Substitutions in a nanobody directed at a DUF4926 domain-containing protein

The target is a DUF4926 domain-containing protein from Pseudomonadota: MKLLDVVALLEPIPKQHLLRGQVGTVVEELDPGYVEVEFLVGDDYITLAVAADRLMPLHYTPNKSIRAA

The starting nanobody, numbered sequentially along the chain, is: QVQLQESGGGLVQPGGSLRLSCAASGFTLSKYTMYWVRQAPEKGLEWVSTIGRTGKTTYYADSVKGRFTVSRDNAKNTLYLQMNSLKPEDAAQYYCAKPFYAYGRLEFAYRGQGTQVTVSS

In silico complex, binder last:
Amino acid sequence: MKLLDVVALLEPIPKQHLLRGQVGTVVEELDPGYVEVEFLVGDDYITLAVAADRLMPLHYTPNKSIRAA
Amino acid sequence: QVQLQESGGGLVQPGGSLRLSCAASGFTLSKYTMYWVRQAPEKGLEWVSTIGRTGKTTYYADSVKGRFTVSRDNAKNTLYLQMNSLKPEDAAQYYCAKPFYAYGRLEFAYRGQGTQVTVSS
């Protein structure tokens, strides 16, 4: 799991108003197995250090080379 | 090296007010959501408040809503907790902390030594 990966929470964190499936962006690589994730909540960002095994990497971005020309 | 230092605790009468501060060094607070947590004797850590990166989003435990106000001054690398209408139940060691989520739990991996709040009549 790398910087700028798009990820989803595997379970909710209700005290932070974060839902299962909440989408965020990896903004920092921490100690092995951990990342800092940024979630947009309203007009602010909720950031959280999360164990990588509690996140699902999302590969929803289309292939960039399809429309490069 | 990350260091967090809480201050501003003390002895106050019920209904009184205190303003806690958390100064950070080696750690840029403006990058992170931060928490205030507290621990009373023989109890676990209790989440008190959350503040988003910019300070616009704030969350509070039900037990402190309407009485406590969290804020941040990112230019001074400092967090604050204004505590009004203090109750005996608020007596605890207070910590600022960077949140950490693992294994179905919200953990508080980085926190300072804390500052003691005592409420007595």
């Amino acid at each position: 799991m790398k910087l700028l990966d798009v990820v989803a929470l595997l379970e909710p964190i209700p005290k932070q108003h974060l839902l299962r499936g909440q989408v965020g962006t990896v903004v920092e690589e921490l100690d092995p197995g951990y990342v800092e994730v940024e979630f947009l909540v309203g007009d602010d960002y909720i950031t959280l250090a999360v164990a990588a095994d509690r996140l699902m990497p999302l590969h929803y971005t289309p292939n960039k080379s399809i429309r490069a020309a | 090296q990350v260091q967090l230092q809480e201050s501003g605790g003390g002895l106050v009468q019920p209904g009184g007010s205190l303003r806690l501060s958390c100064a950070a060094s080696g750690f840029t607070l403006s990058k992170y959501t931060m928490y205030w947590v507290r621990q009373a004797p023989e109890k676990g850590l209790e989440w008190v408040s959350t503040i988003g990166r910019t300070g616009k989003t704030t969350y509070y435990a039900d037990s402190v809503k309407g009485r406590f106000t969290v804020s941040r001054d990112n230019a001074k690398n400092t967090l604050y907790l204004q505590m009004n209408s203090l109750k005996p139940e608020d007596a605890a060691q207070y910590y600022c902390a960077k949140p950490f989520y693992a294994y179905g739990r919200l953990e508080f991996a980085y926190r300072g030594q804390g500052t003691q709040v005592t409420v007595s009549s």

All structures and binding outcomes here are computed predictions, not measurements.

What happens when the binder takes Y35V and G52I together? Its Y35, in CDR1, hydrogen-bonds to target Q16, while G52, in CDR2, grazes target D44, Y45 and I46. Predicted binding is reduced, so the starting sequence remains the working design. The complex cannot be modelled reliably. Valine cannot make tyrosine's hydrogen bond and isoleucine may crowd the target, so either substitution could be responsible.

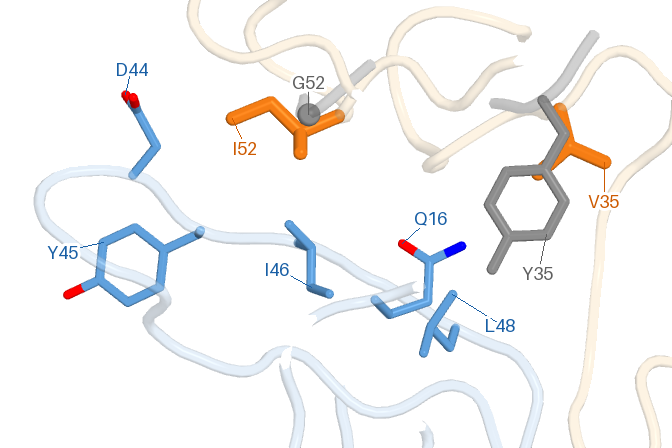
Binder substitutions G52I and Y35V near target Q16, D44, Y45 and I46, with old side chains gray, new ones orange and target residues blue. In every panel, a dashed line is a polar contact in that particular model; some don't hold up in repeat predictions, and the text doesn't count them.

How does the binder fare with Y59F and Y101F, each removing a hydroxyl? Y59, in CDR2, rests against target Q16, H17 and I46. Y101, in CDR3, hydrogen-bonds to target E11, contacts I13, L48, V50 and R54, and pairs backbone to backbone with A49 and A51. Predicted binding is essentially unchanged, and the pair is set aside. No dependable structure emerges, but the outcome suggests that neither hydroxyl is essential.

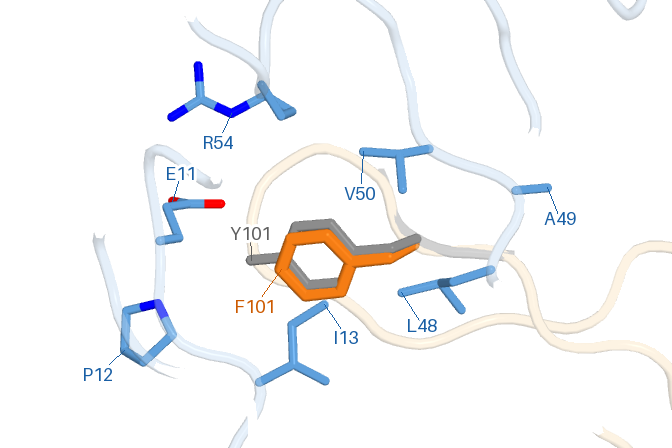
Binder Y101F among target E11, I13, L48, V50 and R54.

What does Y59F do alone, at the binder ring that meets target Q16, H17 and I46? Predicted affinity holds about level, and the working design stays. Of those partners F59 retains only H17, and binder F100 loses contact with target Y34. These contacts seem to contribute little.

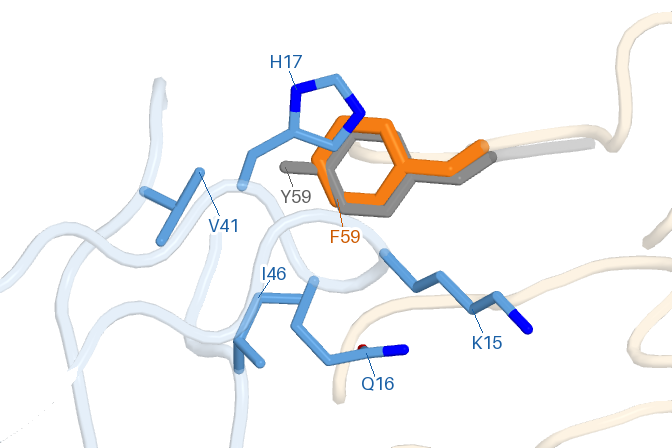
Binder Y59F beside target Q16, H17 and I46.

What follows from T50Y with K98R? Binder T50, in CDR2, hydrogen-bonds to target Q16, and K98, in CDR3, forms a salt bridge with target E36. Predicted affinity falls, and the candidate is dropped. Its placement on the target is uncertain. Since arginine preserves the charge, tyrosine's bulk is a plausible cause, though neither substitution is tested alone.

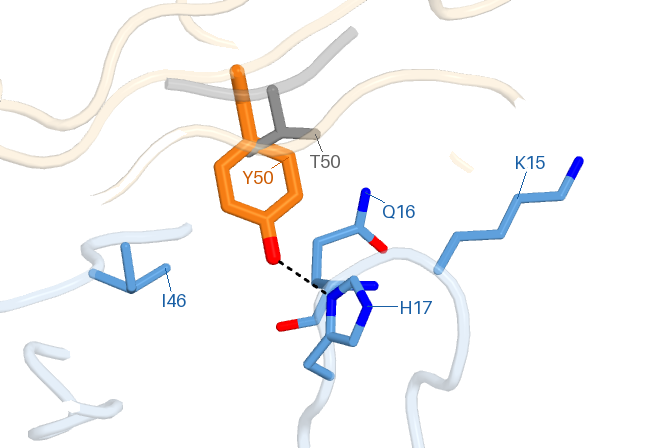
Binder T50Y near target K15, Q16, H17 and I46.

How do G55L and Y101W compare with the working design? The backbone of binder G55 hydrogen-bonds to target D44, and Y101 lies among target E11, I13 and L48. The pair is predicted to be harmful and is not kept. There is no trustworthy structure to consult. Leucine might strain a CDR2 turn that suits glycine, or tryptophan might be too large for its site.

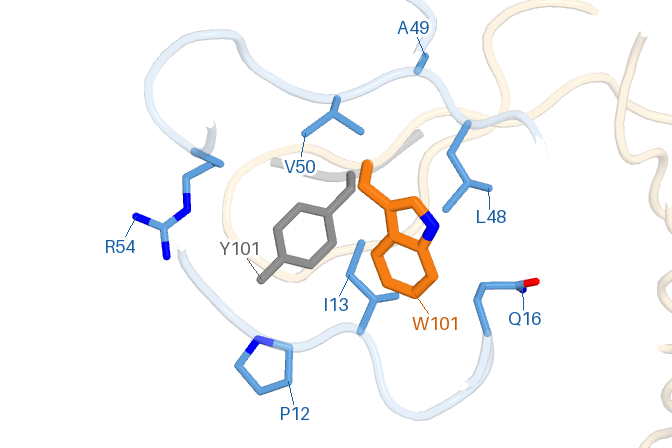
Binder Y101W with target I13, L48, V50 and R54.

What is the effect of G52H by itself, where the binder's glycine only skims target D44, Y45 and I46? Predicted binding is reduced, so glycine stays. Although the binding geometry is unresolved, a likely explanation is that CDR2 approaches this target strand too closely to admit a large side chain. That would also fit the earlier candidate containing G52I.

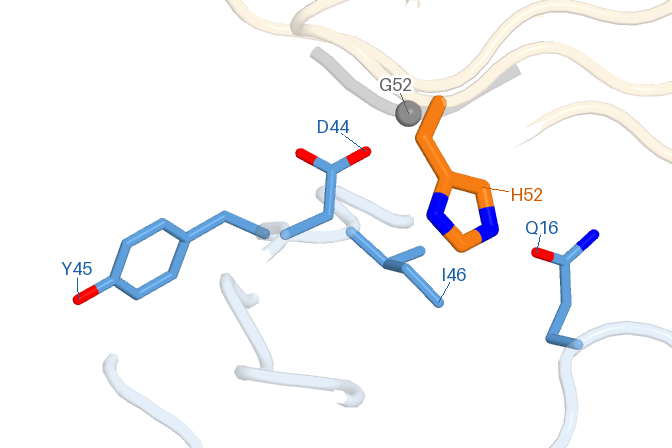
Binder G52H next to target D44, Y45 and I46.

What if CDR1 takes K31Y and Y32T? Binder K31 just reaches target T47, while Y32 hydrogen-bonds to target E28 and leans on E36. The pair is predicted to be roughly neutral and is left behind. Y31 finds no lasting partner, and T32 only brushes target E36. Binder T33 also loses a backbone hydrogen bond to target T47, and Y101 its packing against target E11 and L48. The contacts do not explain why these losses cost so little.

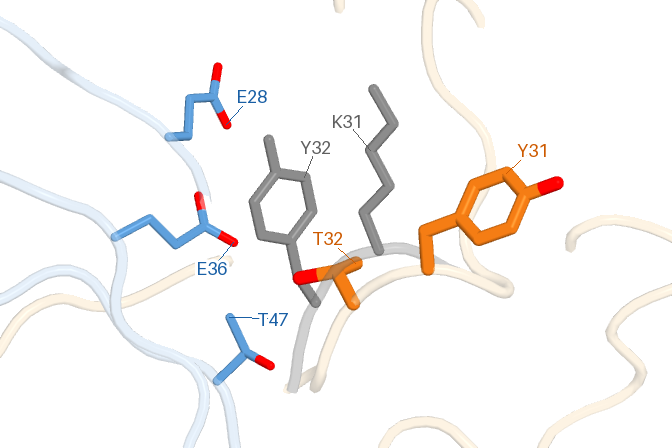
Binder Y32T and K31Y near target E28, E36 and T47.

How does Y101N turn out, replacing the binder ring that contacts target E11, I13, L48, V50 and R54? Predicted binding is about the same, and tyrosine is retained. N101 still touches target I13 and L48 and keeps the backbone pairing with A49, while binder L106 loses contact with target L48. The backbone pairing may therefore matter more here than the aromatic ring.

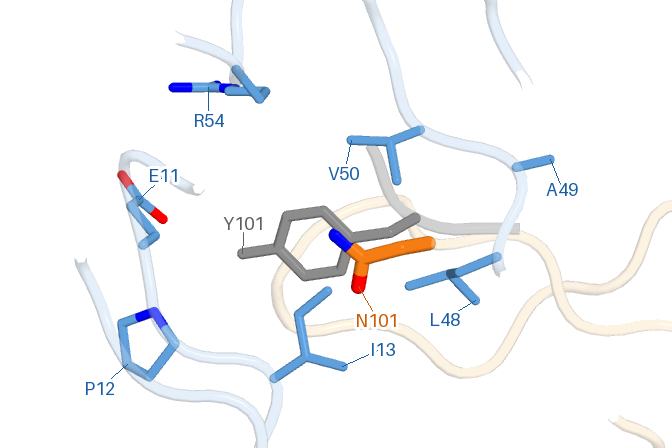
Binder Y101N among target E11, I13, L48 and A49.

What comes of F100Y and A102W in CDR3? Binder F100 lies against target Y34 and A49, and A102 has marginal contact with target Y34 and A51. Predicted affinity hardly moves, and neither is adopted. Y100 keeps the same partners and W102 settles against target Y34, but binder Y101 loses its backbone bond to target A51. The gain and the loss may offset each other.

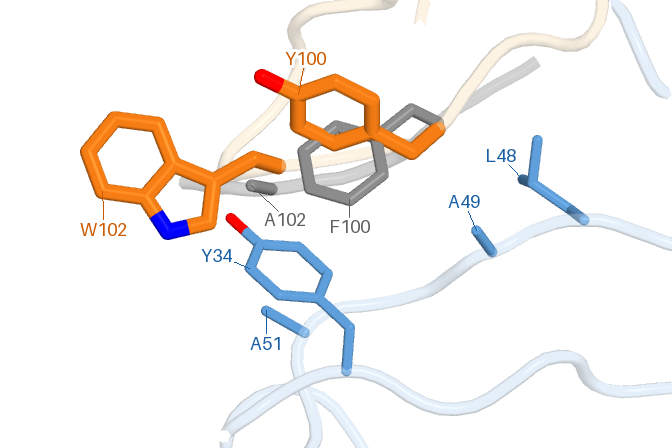
Binder F100Y and A102W beside target Y34, A49 and A51.

What does R53W do in CDR2? Binder R53 forms a salt bridge with target E38, lies along Y45 and T47, and uses its backbone to hydrogen-bond to D44 and Y45. This substitution is predicted to be harmful and is discarded. No reliable arrangement is found, but tryptophan cannot supply the positive charge that complements target E38, and its rigid bulk may also fit poorly.

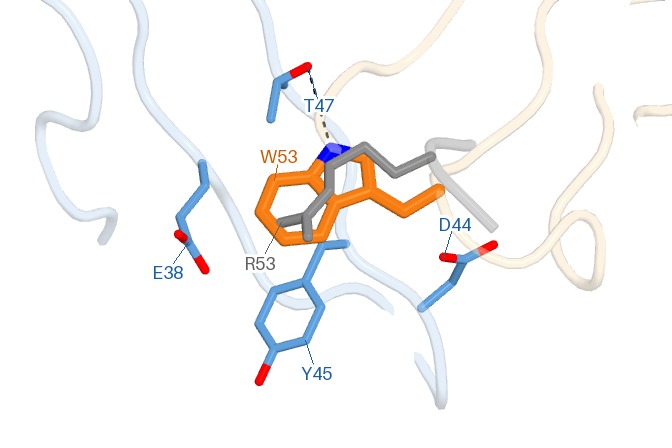
Binder R53W near target E38, D44, Y45 and T47.

What about T50L, at the binder threonine that touches and hydrogen-bonds to target Q16? Predicted binding is effectively unchanged, and the working design stands. Leucine stays against target Q16 without the hydrogen bond, and binder Y103 gains a hydrogen bond to target D53. The threonine hydroxyl appears replaceable in this case.

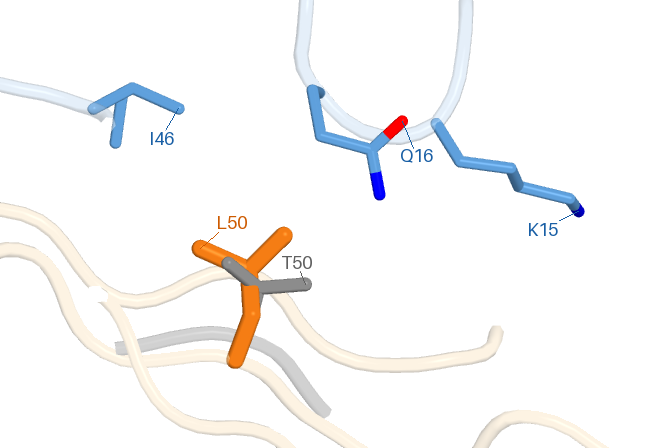
Binder T50L beside target K15, Q16 and I46.

And how does T50V fare, exchanging that same hydroxyl, bonded to target Q16, for a methyl group? Predicted affinity falls, so threonine remains. The model gives no firm placement. Loss of the hydrogen bond cannot be the whole reason, since leucine lacks it too. Perhaps leucine's longer reach compensates where valine's cannot, but the difference remains unexplained.

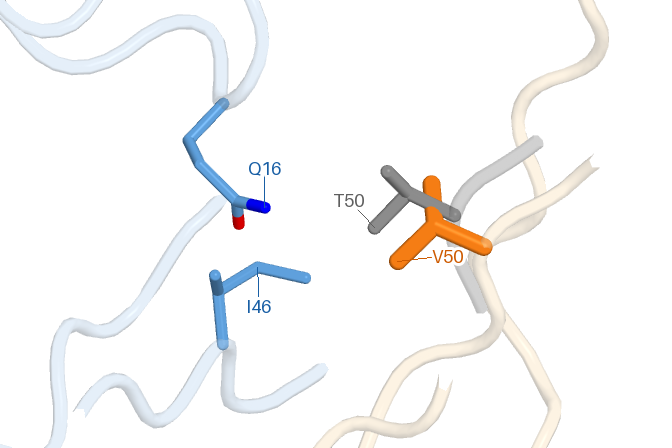
Binder T50V with target Q16 and I46.

What results from A102G, at a binder alanine in faint contact with target Y34 and A51? The substitution is predicted to be harmless but no real gain, and it is not kept. G102 has no persistent contact. Binder Y103 gains a hydrogen bond to target D53, while Y101 loses packing with target E11 and L106 with target L48. The alanine methyl seems to matter little.

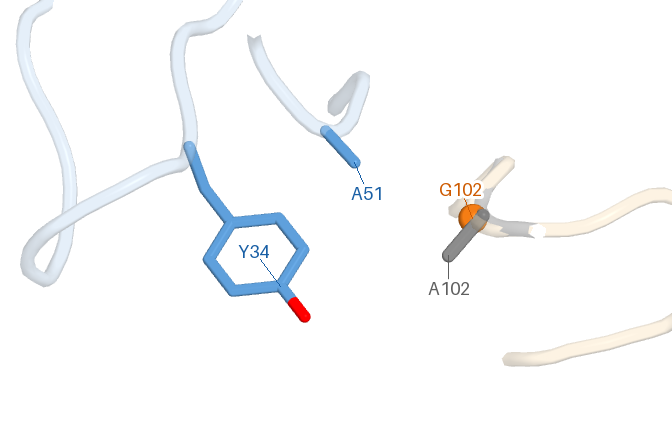
Binder A102G near target Y34 and A51.

How does the binder respond to K31R with T54N? Its K31 scarcely meets target T47, and T54 sits against target D44, hydrogen-bonding through both side chain and backbone. Predicted binding is improved, and this candidate becomes the working design. R31 forms a salt bridge with target E28, while N54 keeps the packing and backbone bond to target D44 but not the side-chain bond. The new charge pair on this acidic surface is a plausible reason, although the two substitutions cannot be separated.

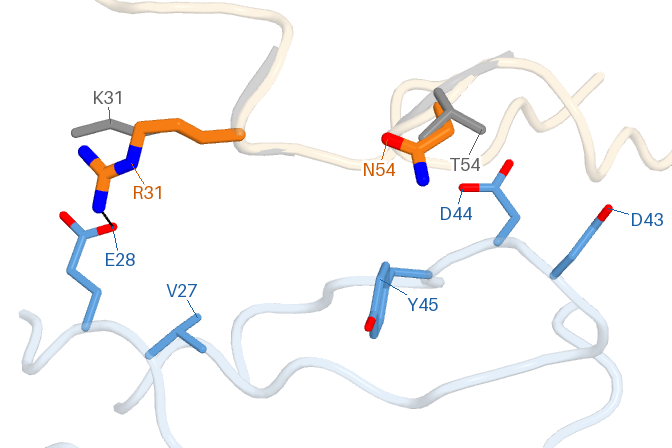
Binder T54N and K31R with target E28, D43, D44 and Y45.

What happens with P99A, at the binder's CDR3 proline that rests on target L48? Predicted affinity rises sharply, and P99A joins K31R and T54N in the working design. A99 makes a backbone-to-backbone hydrogen bond with target A49. Binder Y35 gains a hydrogen bond to the backbone of target T47, and binder A102 and L106 gain contact with target Y34 and I13, respectively. Proline has a constrained backbone and no amide hydrogen, so alanine probably lets CDR3 pair more fully with the target strand. The gain comes even though binder R31 loses its salt bridge and Y101 its contact with target L48.

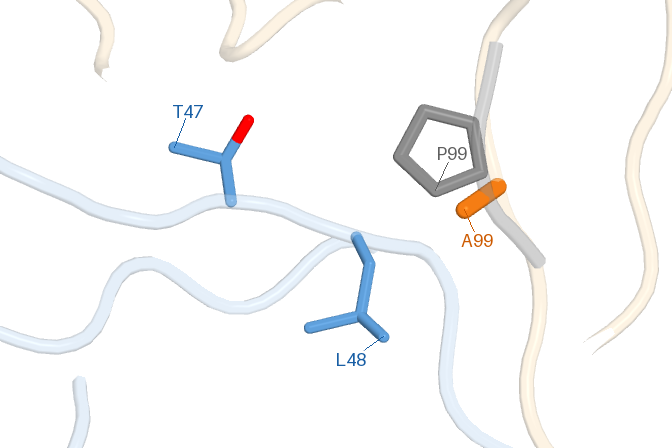
Binder P99A beside target T47 and L48.

What does L106H do to this working design, whose CDR3 leucine nestles against target I13 and Q16? Predicted binding is greatly reduced, and leucine stays. H106 makes no sustained contact, and the backbone bond to target A49 shifts from binder A99 to F100. Among other rearrangements, binder Y101 replaces F100 against target Y34, and Y32 loses its hydrogen bond to target E28. A polar ring probably suits target I13 poorly, and leucine may be what holds the loop in register.

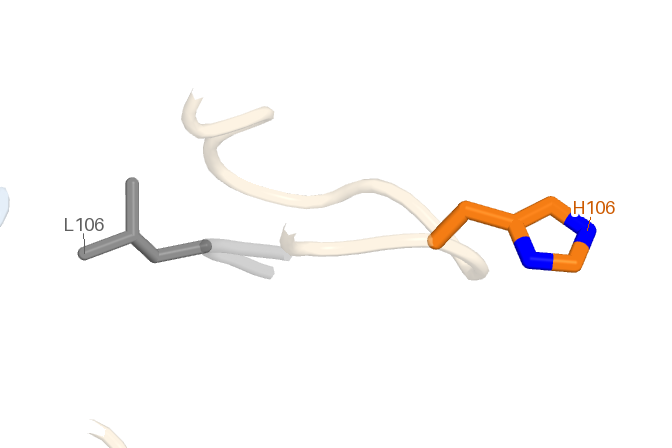
Binder L106H, with the old binder laid onto the new pose and no target residue close enough to be drawn.

What is the result of combining G52Y with Y101H? Binder G52 lightly meets target D44, Y45 and I46. Binder Y101 hydrogen-bonds to target E11, rests against E11 and I13, and pairs its backbone with A49 and A51. The candidate is predicted to be very harmful and is not adopted. Its complex is too uncertain to read contacts from. Crowding at position 52 would agree with the isoleucine and histidine results there, but Y101H may share the blame.

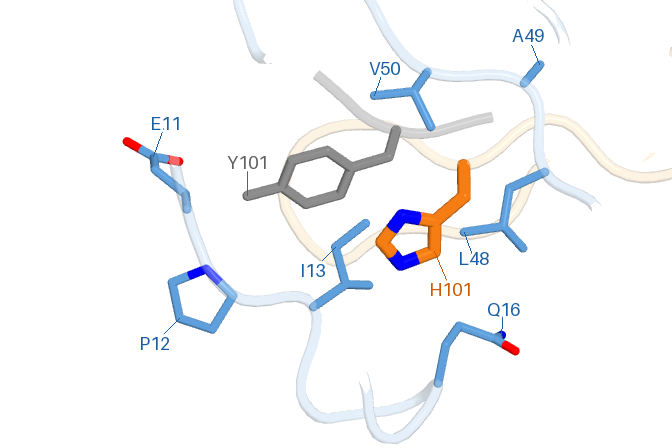
Binder Y101H among target E11, I13, L48, A49 and V50.

How do T57Y and Y103D work out together? Binder T57, in CDR2, contacts target D44 and I46, with a backbone hydrogen bond to D44. Binder Y103, in CDR3, now hydrogen-bonds to target D53 and lies against D53 and R54. Predicted affinity falls steeply, and the pair is rejected. Y57 keeps threonine's contacts, adds a hydrogen bond to target H17 and reaches V41, whereas D103 has no stable partner. Binder Y35 switches its hydrogen bond from target T47 to Q16, and binder T50 and Y59 lose packing with target Q16. Repulsion between the new aspartate and target D53 could be responsible, as could crowding by the new tyrosine.

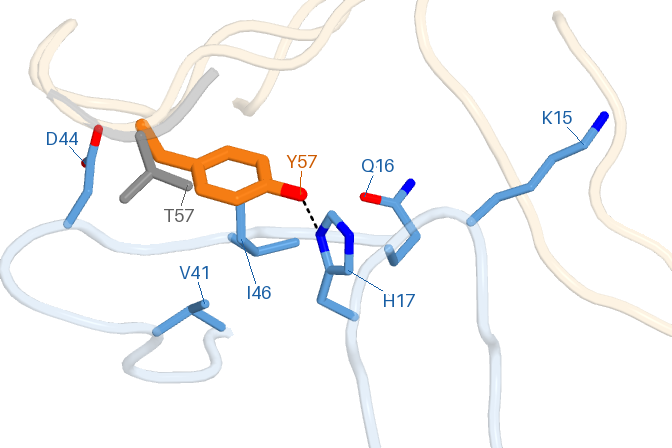
Binder T57Y near target Q16, H17, V41, D44 and I46.

What do K56T and Y103W do together? Binder K56, in CDR2, forms a salt bridge with target D43 and touches D44, to which its backbone hydrogen-bonds. Binder Y103 lies on target D53 and R54, with a hydrogen bond to D53. Predicted binding is about unchanged, and the working design is kept. T56 gives up the salt bridge but adds a side-chain hydrogen bond to target D44. W103 stays against target D53 and R54 without the hydrogen bond. The polar contacts at 56 may be an even trade, and an aromatic ring may be enough at 103.

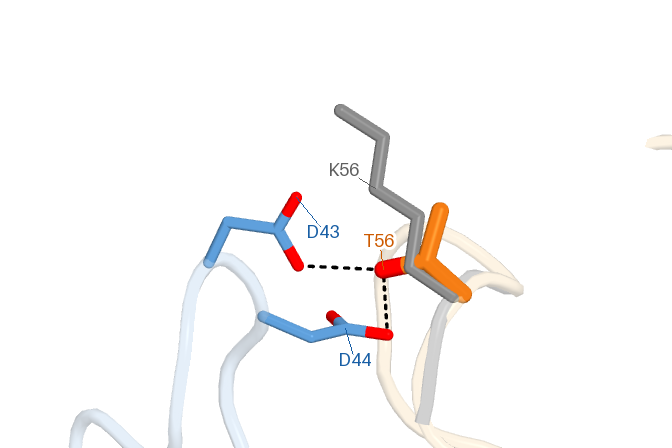
Binder K56T beside target D43 and D44.

The best design overall carries K31R, T54N and P99A. Its predicted binding is greatly improved over the start, and its interface is modelled with moderate confidence. Its sequence is: QVQLQESGGGLVQPGGSLRLSCAASGFTLSRYTMYWVRQAPEKGLEWVSTIGRNGKTTYYADSVKGRFTVSRDNAKNTLYLQMNSLKPEDAAQYYCAKAFYAYGRLEFAYRGQGTQVTVSS

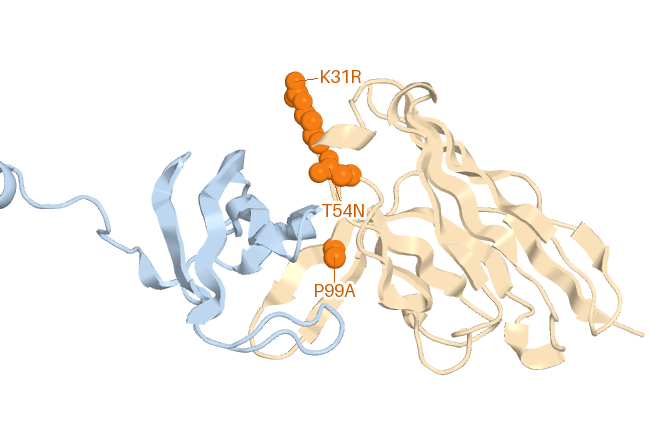
The whole final complex, with the target pale blue, the binder pale orange and the side chains from K31R, T54N and P99A as orange spheres.

Against this target, the predictions favor a binder that lays its backbone along the target strand from D44 to A51. Binder positions 53 to 57 gather around target D44, binder T33 and Y35 bond to the middle of the strand, and binder positions 99 and 101 pair with target A49. Alanine in place of proline at 99 is the clearest single gain. The predictions also favor glycine at binder position 52, a positively charged arginine at 53 facing target E38, and a nonpolar leucine at 106 against target I13. Threonine or leucine suits position 50 beside target Q16, and an aromatic ring appears to suit 103. Binder R31 and N54 are favored as a pair, with their separate shares unknown.

The predictions argue against a large side chain at binder position 52, valine at 50, tryptophan at 53 and histidine at 106. Aspartate at 103 and tyrosine at 50 or 57 are also suspect, though each is seen only alongside another substitution.